The target is an Hpt domain-containing protein from Paracoccaceae; such domains relay phosphoryl groups in bacterial signalling. The site is a helical surface that mixes hydrophobic and polar side chains, many of the latter acidic.

Target sequence: MIDWSRVNELKGEIGEDGFAEVVELFLDEVETAIARLSPDSPARKLETDMHFLKGSAWNLGFVEFGAVCHDVGRRAAEGAFQAGDLERLKDCYGESKAVFLGGIGGKGKTSAA

The binder is a nanobody with this starting sequence: QWQLVESGGGLVQAGGSLRLSCTASGFPVSRALMGWYRQTAGNEREWVALILIGGPTSYADSVKGRFTISRDNAKNTVYLQMNSLKPEDTAVYYCTATIFDEDKGLRDYWGQGTPVTVSS

The two are predicted to dock like this:
Amino acid sequence: MIDWSRVNELKGEIGEDGFAEVVELFLDEVETAIARLSPDSPARKLETDMHFLKGSAWNLGFVEFGAVCHDVGRRAAEGAFQAGDLERLKDCYGESKAVFLGGIGGKGKTSAA
Amino acid sequence: QWQLVESGGGLVQAGGSLRLSCTASGFPVSRALMGWYRQTAGNEREWVALILIGGPTSYADSVKGRFTISRDNAKNTVYLQMNSLKPEDTAVYYCTATIFDEDKGLRDYWGQGTPVTVSS
């Protein structure tokens, strides 16, 4: 679900405060994009949105969510996109976010030990 | 194949300004997490700035309010505008990109660096 090696690499590179800010910006940008998704959008727009979401997701180690974005983008390009694809994507994001936030909270406490 | 080339470094007096450029080859900068890092001789690399794929920016505390990262997708170039420069900003500045390659996965790319010297 989450590539913790990637997450920890980024955190180590930019520091605790920089990482917290980047996470906040990432979650805001992704959730804004998700909220704008419509099953009625042209295929070209869905492909662009999925490409953005995929790239952003993988940069923060959201491996499974990125893979779902990739698949939904491919389905849009092939004319196979369905409204259920958006539900699958939103559900995967919600699960990924919960695992991610739980993991970074635990990392902060681990540094104190 | 995929490369980053920095330019714009040089010698500047304290209080001055420089604009660094980083041009990408082989991938669009709009698909990457782009950033700037710096390193002084014999010391660890220090993060300076990032620009997220969607456009939001983040900065190290030491440069907030003085440095601005920006992106020109048409020129496939990322910039670092450095104002109110201090001697402590003296370093080799590196452009970075983190991007997904469908064959190779998530990849990090670094430029060769452009030296900046801020004289007192």

All structures and binding effects here are computed rather than measured. Numbering runs sequentially along each chain, not by an antibody scheme. Each mutant is compared with the parent sequence, meaning the best design so far. CDR1, CDR2 and CDR3 are the binder's variable loops.

## Mutant 1

Problem: What does L33T+Y59R, in the binder's CDR1 and CDR2, do?

Solution: It ranks far worse. Binder Leu33 rests against target Asn59, while binder Tyr59 only grazes target Glu21. The mutant cannot be placed reliably, and this pair alone does not separate the swaps.

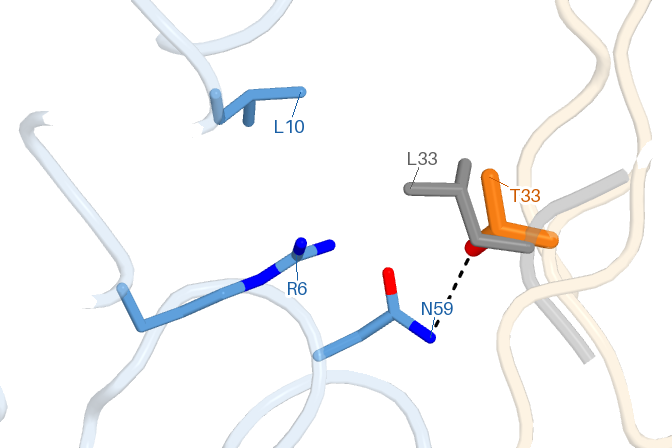
L33T near target Arg6, Leu10 and Asn59, with the old side chain gray, the new one orange and target residues blue. Dashes in these pictures mark polar contacts in a single prediction; the text follows the consensus of the predictions, so the two can differ.

## Mutant 2

Problem: How does L33T fare alone?

Solution: Predicted affinity is again far lower, with no dependable pose, so this swap is damaging by itself. Threonine is shorter and more polar than leucine and probably cannot reproduce its fit against target Asn59.

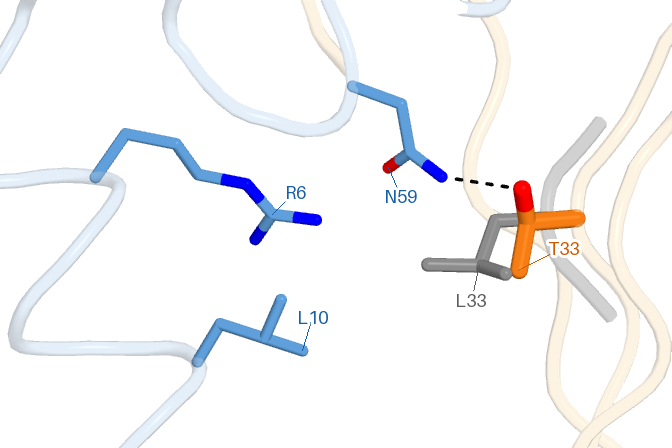
L33T beside target Arg6, Leu10 and Asn59.

## Mutant 3

Problem: D108I removes a charge from CDR3. What follows?

Solution: Predicted binding is reduced. Binder Asp108 lies near target Glu9 and Glu13, so isoleucine might be expected to relieve repulsion. Instead the binding geometry becomes uncertain, and the contacts do not explain the loss.

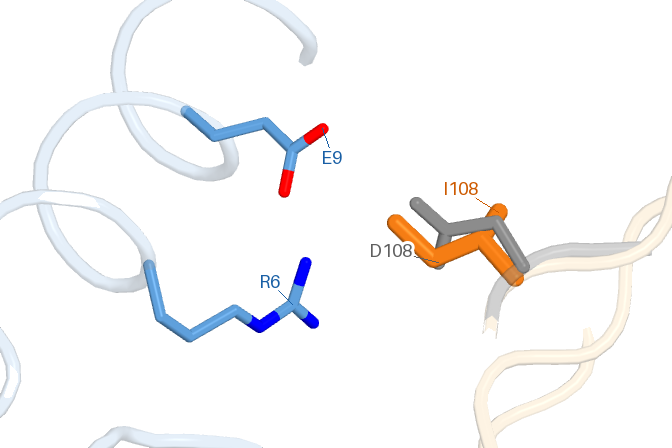
D108I overlaid on the parent pose, near target Arg6 and Glu9.

## Mutant 4

Problem: What happens when L52Y+Y59W enlarges two CDR2 side chains?

Solution: The mutant ranks much worse and has no trustworthy pose. Binder Leu52 sits against hydrophobic target Leu25 and Phe26, where tyrosine may be too bulky. Tryptophan at the peripheral binder position 59 could also contribute.

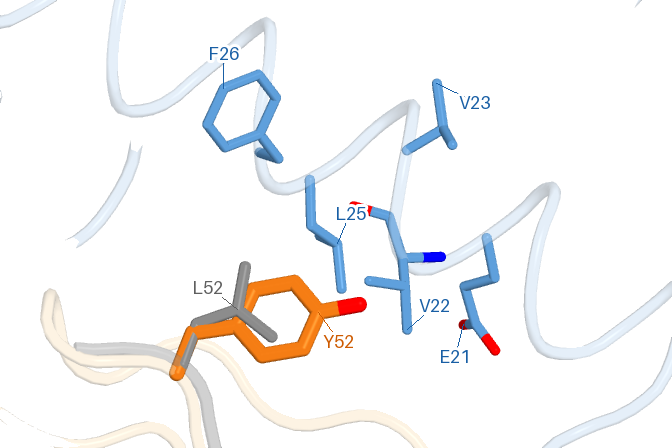
L52Y overlaid on the parent pose, near target Val22, Leu25 and Phe26.

## Mutant 5

Problem: How does L50M+S58K, also in CDR2, compare?

Solution: Predicted affinity is much lower. Binder Leu50 contacts target Ile14, and binder Ser58 hydrogen-bonds to target Glu21. Lysine would complement that acid in charge, but either longer side chain may fit poorly; their new contacts are unresolved.

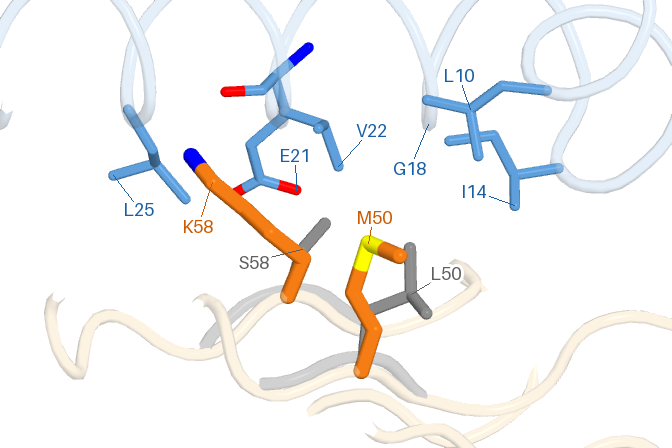
L50M+S58K on the parent pose, with target Ile14, Gly18 and Glu21.

## Mutant 6

Problem: What is the effect of L52D+E102N, spanning CDR2 and CDR3?

Solution: Predicted binding is sharply reduced, leaving the pose in doubt. Aspartate would bring a charge to target Leu25 and Phe26, probably a costly replacement for leucine. Binder Glu102, which just brushes target Lys54 and His70, changes too and may share responsibility.

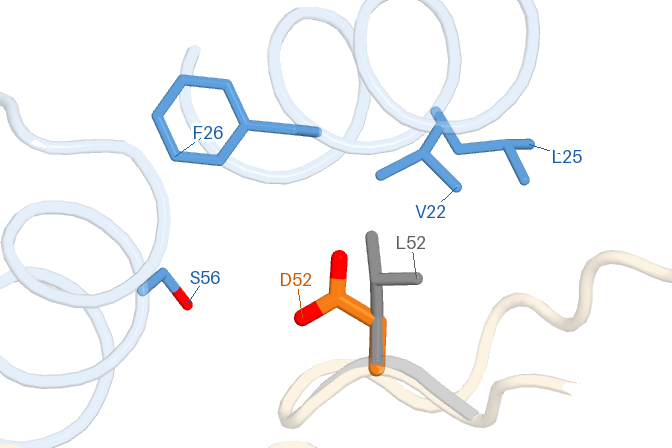
L52D on the parent pose, facing target Val22, Leu25 and Phe26.

## Mutant 7

Problem: Where does L33I+P56Y, in CDR1 and CDR2, rank?

Solution: Far worse, and without a clear placement. Isoleucine stays hydrophobic but branches closer to the backbone, perhaps spoiling the fit to target Asn59. Binder Pro56 lies against target Leu25 and Glu29, where tyrosine might crowd the interface.

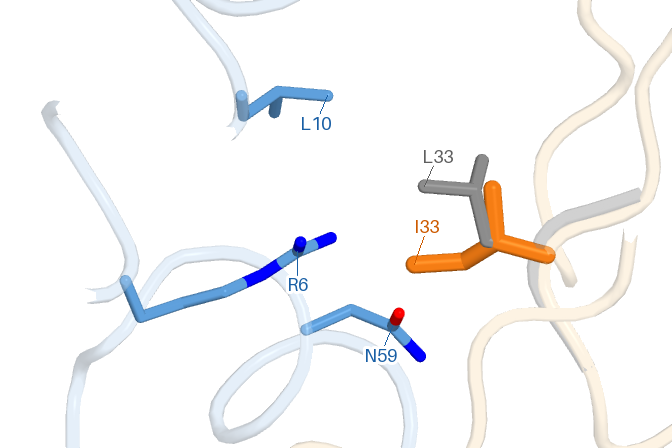
L33I on the parent pose, near target Arg6, Leu10 and Asn59.

## Mutant 8

Problem: G54R+F100G adds a side chain to CDR2 and removes one from CDR3. What results?

Solution: Predicted affinity is far lower, and the modelled complex is unreliable. Glycine deletes the ring that binder Phe100 lays against target Trp58. Binder Gly54 skims target Glu29 and Phe52, possibly leaving little room for arginine. Either swap could be responsible.

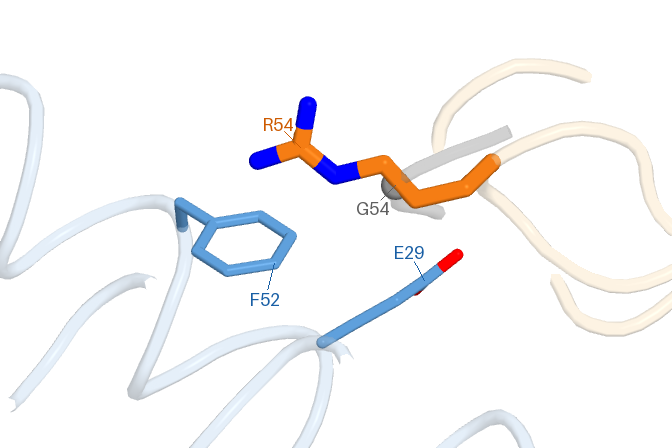
G54R beside target Glu29 and Phe52.

## Mutant 9

Problem: What does L33S do in CDR1?

Solution: It ranks far worse, with no settled pose. Like threonine, serine is small and polar, which supports the inference that leucine's nonpolar bulk matters against target Asn59.

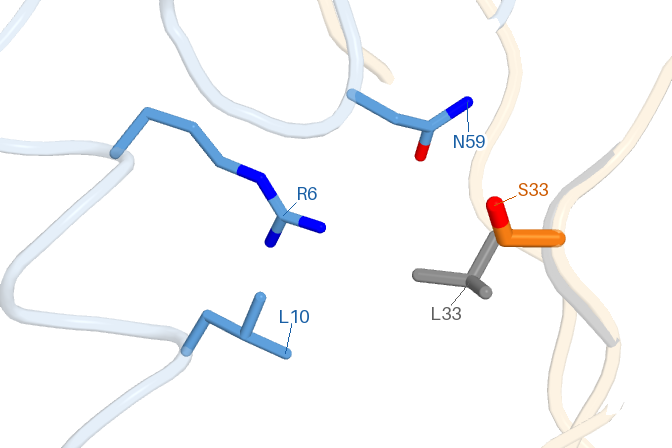
L33S on the parent pose, with target Arg6, Leu10 and Asn59.

## Mutant 10

Problem: How does the CDR3 swap E102F perform?

Solution: Predicted binding is greatly reduced. Binder Glu102 makes only marginal contact with target Lys54 and His70, yet the mutant cannot be positioned with confidence. Lost attraction to the lysine or an awkwardly large ring may explain this.

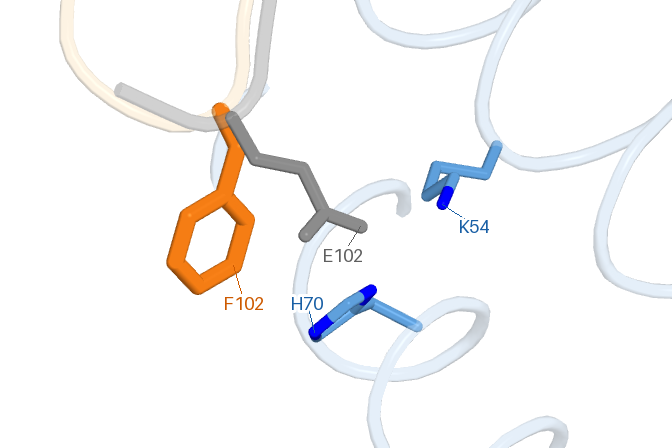
E102F on the parent pose, near target Lys54 and His70.

## Mutant 11

Problem: What comes of L33Q+S58H, in CDR1 and CDR2?

Solution: This pair ranks much worse, and its contacts are uncertain. Glutamine offers length but lacks the hydrophobic tip that leucine presents to target Asn59. Histidine may also be too large for serine's place beside target Glu21.

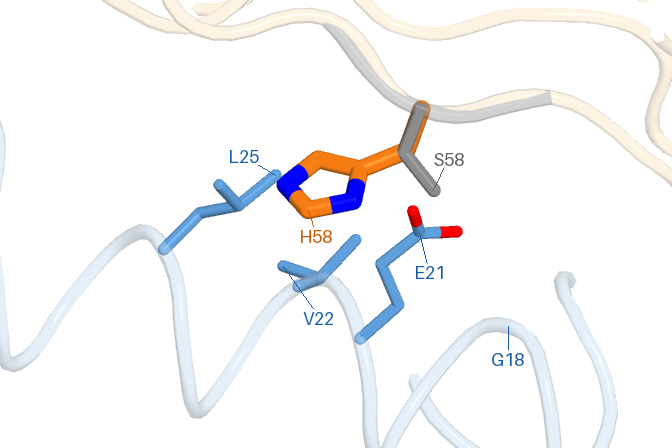
S58H on the parent pose, among target Gly18, Glu21, Val22 and Leu25.

## Mutant 12

Problem: L52K+E102R puts positive charges in CDR2 and CDR3. How does it fare?

Solution: Predicted affinity is far lower, with no credible pose. Lysine probably suits target Leu25 and Phe26 poorly, and arginine could repel target Lys54. The starting design remains the parent sequence.

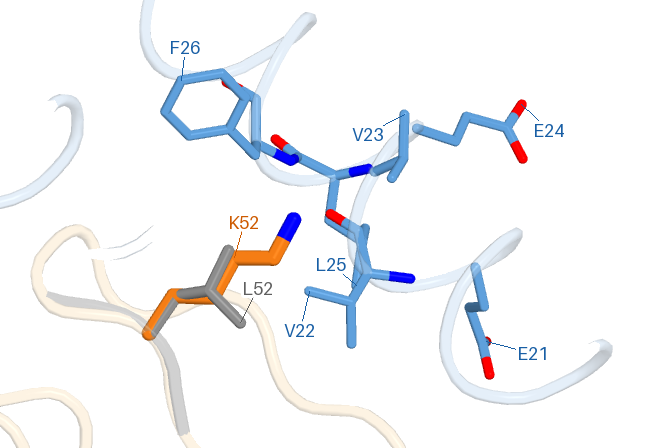
L52K on the parent pose, near target Val22, Leu25 and Phe26.

## Mutant 13

Problem: What does I53L+T98S, in CDR2 and CDR3, do?

Solution: It ranks far better and becomes the parent sequence. Binder Leu53 meets target Phe52 and Gly55, as isoleucine does. Binder Ser98 keeps the backbone hydrogen bond to target Asn59 but gives up threonine's packing there. Elsewhere, binder Pro56 loses contact with target Glu29, and binder Asp108 is no longer close to target Glu13. Both swaps remove a branch next to the backbone, which may let the loops settle more comfortably, but neither can be credited alone.

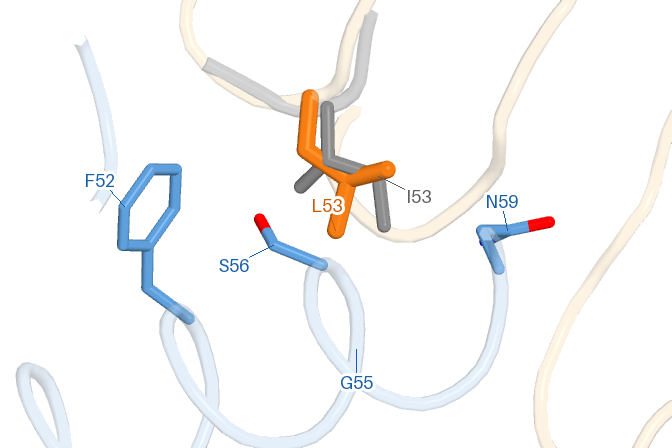
I53L with target Phe52, Gly55, Ser56 and Asn59.

## Mutant 14

Problem: How does G54D+S58Y, in CDR2, affect the new parent sequence?

Solution: Predicted binding is strongly reduced, and the pose becomes doubtful. In the parent sequence, the backbone of binder Gly54 hydrogen-bonds to target Glu29, which aspartate could repel. Tyrosine may meanwhile overfill the space where binder Ser58 bonds to target Glu21.

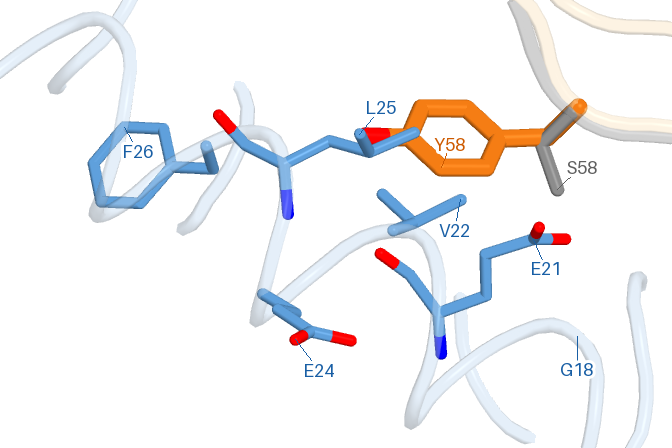
S58Y on the parent pose, near target Gly18, Glu21, Val22 and Leu25.

## Mutant 15

Problem: Where does R31Y+L106I, in CDR1 and CDR3, rank?

Solution: About the same, so neither swap is kept. Binder Tyr31 still leans on target His51 but lacks arginine's hydrogen bond. Binder Ile106 retains contact with target Trp58 and Asn59 while losing Arg6. New packing, of binder Tyr37 against target Glu13 and binder Glu102 against target His70, may offset these losses.

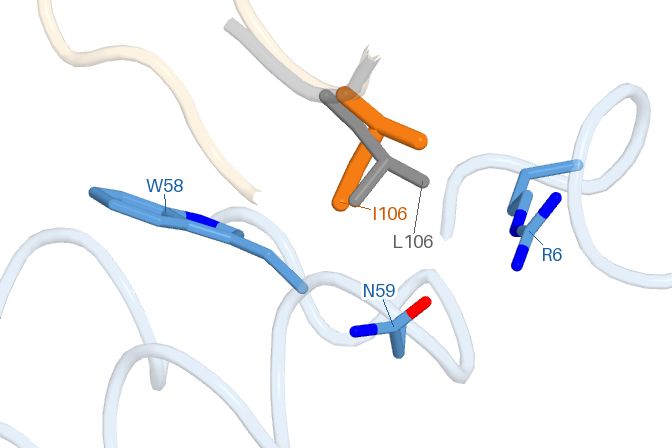
L106I beside target Arg6, Trp58 and Asn59.

## Mutant 16

Problem: R31D reverses a charge in CDR1. What follows?

Solution: Predicted affinity is higher, and the swap is carried forward. Like arginine, binder Asp31 both touches and hydrogen-bonds to target His51, but a short acid may be the better partner for histidine. Binder Glu102 also gains a hydrogen bond to target His70, and binder Tyr37 gains packing against target Glu13. Together these apparently outweigh the return of binder Asp108 toward that same glutamate.

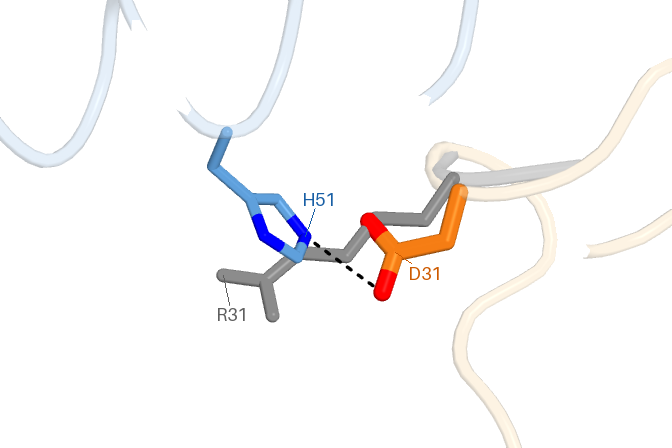
R31D beside target His51.

## Mutant 17

Problem: What happens when S58A removes a hydroxyl from CDR2?

Solution: Predicted binding is essentially unchanged, and the parent sequence stands. Binder Ala58 stays against target Glu21 without serine's hydrogen bond, suggesting that this bond adds little. Small size may matter more, although the larger residues tried here all come with a second swap.

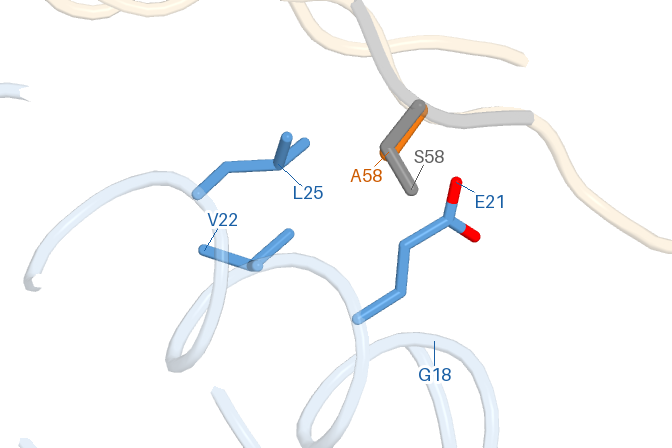
S58A among target Gly18, Glu21, Val22 and Leu25.

## Mutant 18

Problem: How does the CDR2 pair P56S+S58A compare?

Solution: It ranks better, and both swaps are kept. Binder Ser56 preserves proline's contact with target Leu25 and adds packing and hydrogen bonds, through backbone and side chain, to target Glu29. The backbone of binder Gly55 now bonds to Glu29 too, while binder Ala58 again rests on target Glu21. Since S58A alone is neutral, P56S probably drives the gain: serine has a hydroxyl and a backbone NH, both of which proline lacks.

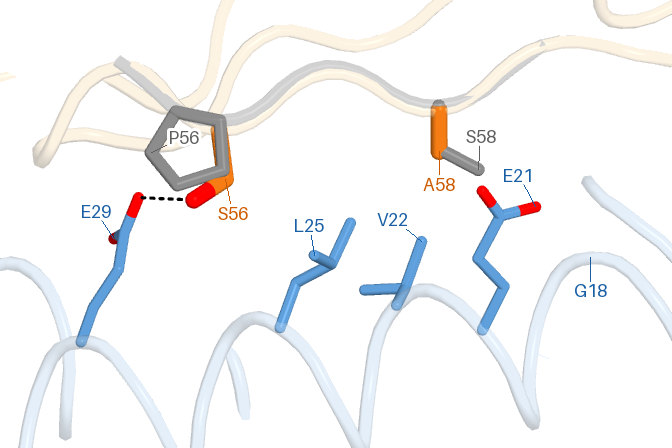
P56S+S58A with target Glu21, Leu25 and Glu29.

## The best design

The best design carries R31D+I53L+P56S+S58A+T98S. It ranks far better than the start, and its interface is predicted with confidence.

Final sequence: QWQLVESGGGLVQAGGSLRLSCTASGFPVSDALMGWYRQTAGNEREWVALILLGGSTAYADSVKGRFTISRDNAKNTVYLQMNSLKPEDTAVYYCTASIFDEDKGLRDYWGQGTPVTVSS

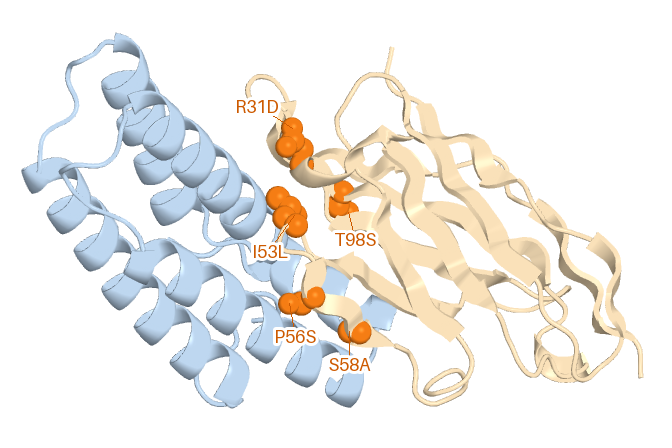
The whole final complex, with the target pale blue, the binder pale orange and side chains that differ from the start as orange spheres.

## What this target wants

The predictions favor leucine at binder position 33, against target Asn59, and at 52, against target Leu25 and Phe26. Every mutant that alters either ranks far worse, though only position 33 is tested alone. Binder Trp47 and Leu50 cover target Ile14, and binder Phe100 meets target Trp58. Binder Leu53 and Ser98 are favored as a pair.

Around this packing, the models favor short polar side chains and available backbone donors: binder Asp31 for target His51, and binder Gly54, Gly55 and Ser56 for target Glu29. Binder Glu102 is worth keeping, as it ends with a salt bridge to target Lys54 and a hydrogen bond to target His70. In the binder framework, the untested Tyr37 and Lys64 pair with target Glu13 and Glu21, respectively. Serine or alanine suits binder position 58.

The predictions argue against small polar residues at binder position 33, phenylalanine at 102 and isoleucine at 108. More tentatively, since the evidence comes from paired swaps, they disfavor charge or extra bulk at 52, large side chains at 56 and 58, replacing Gly54, and removing the ring at 100.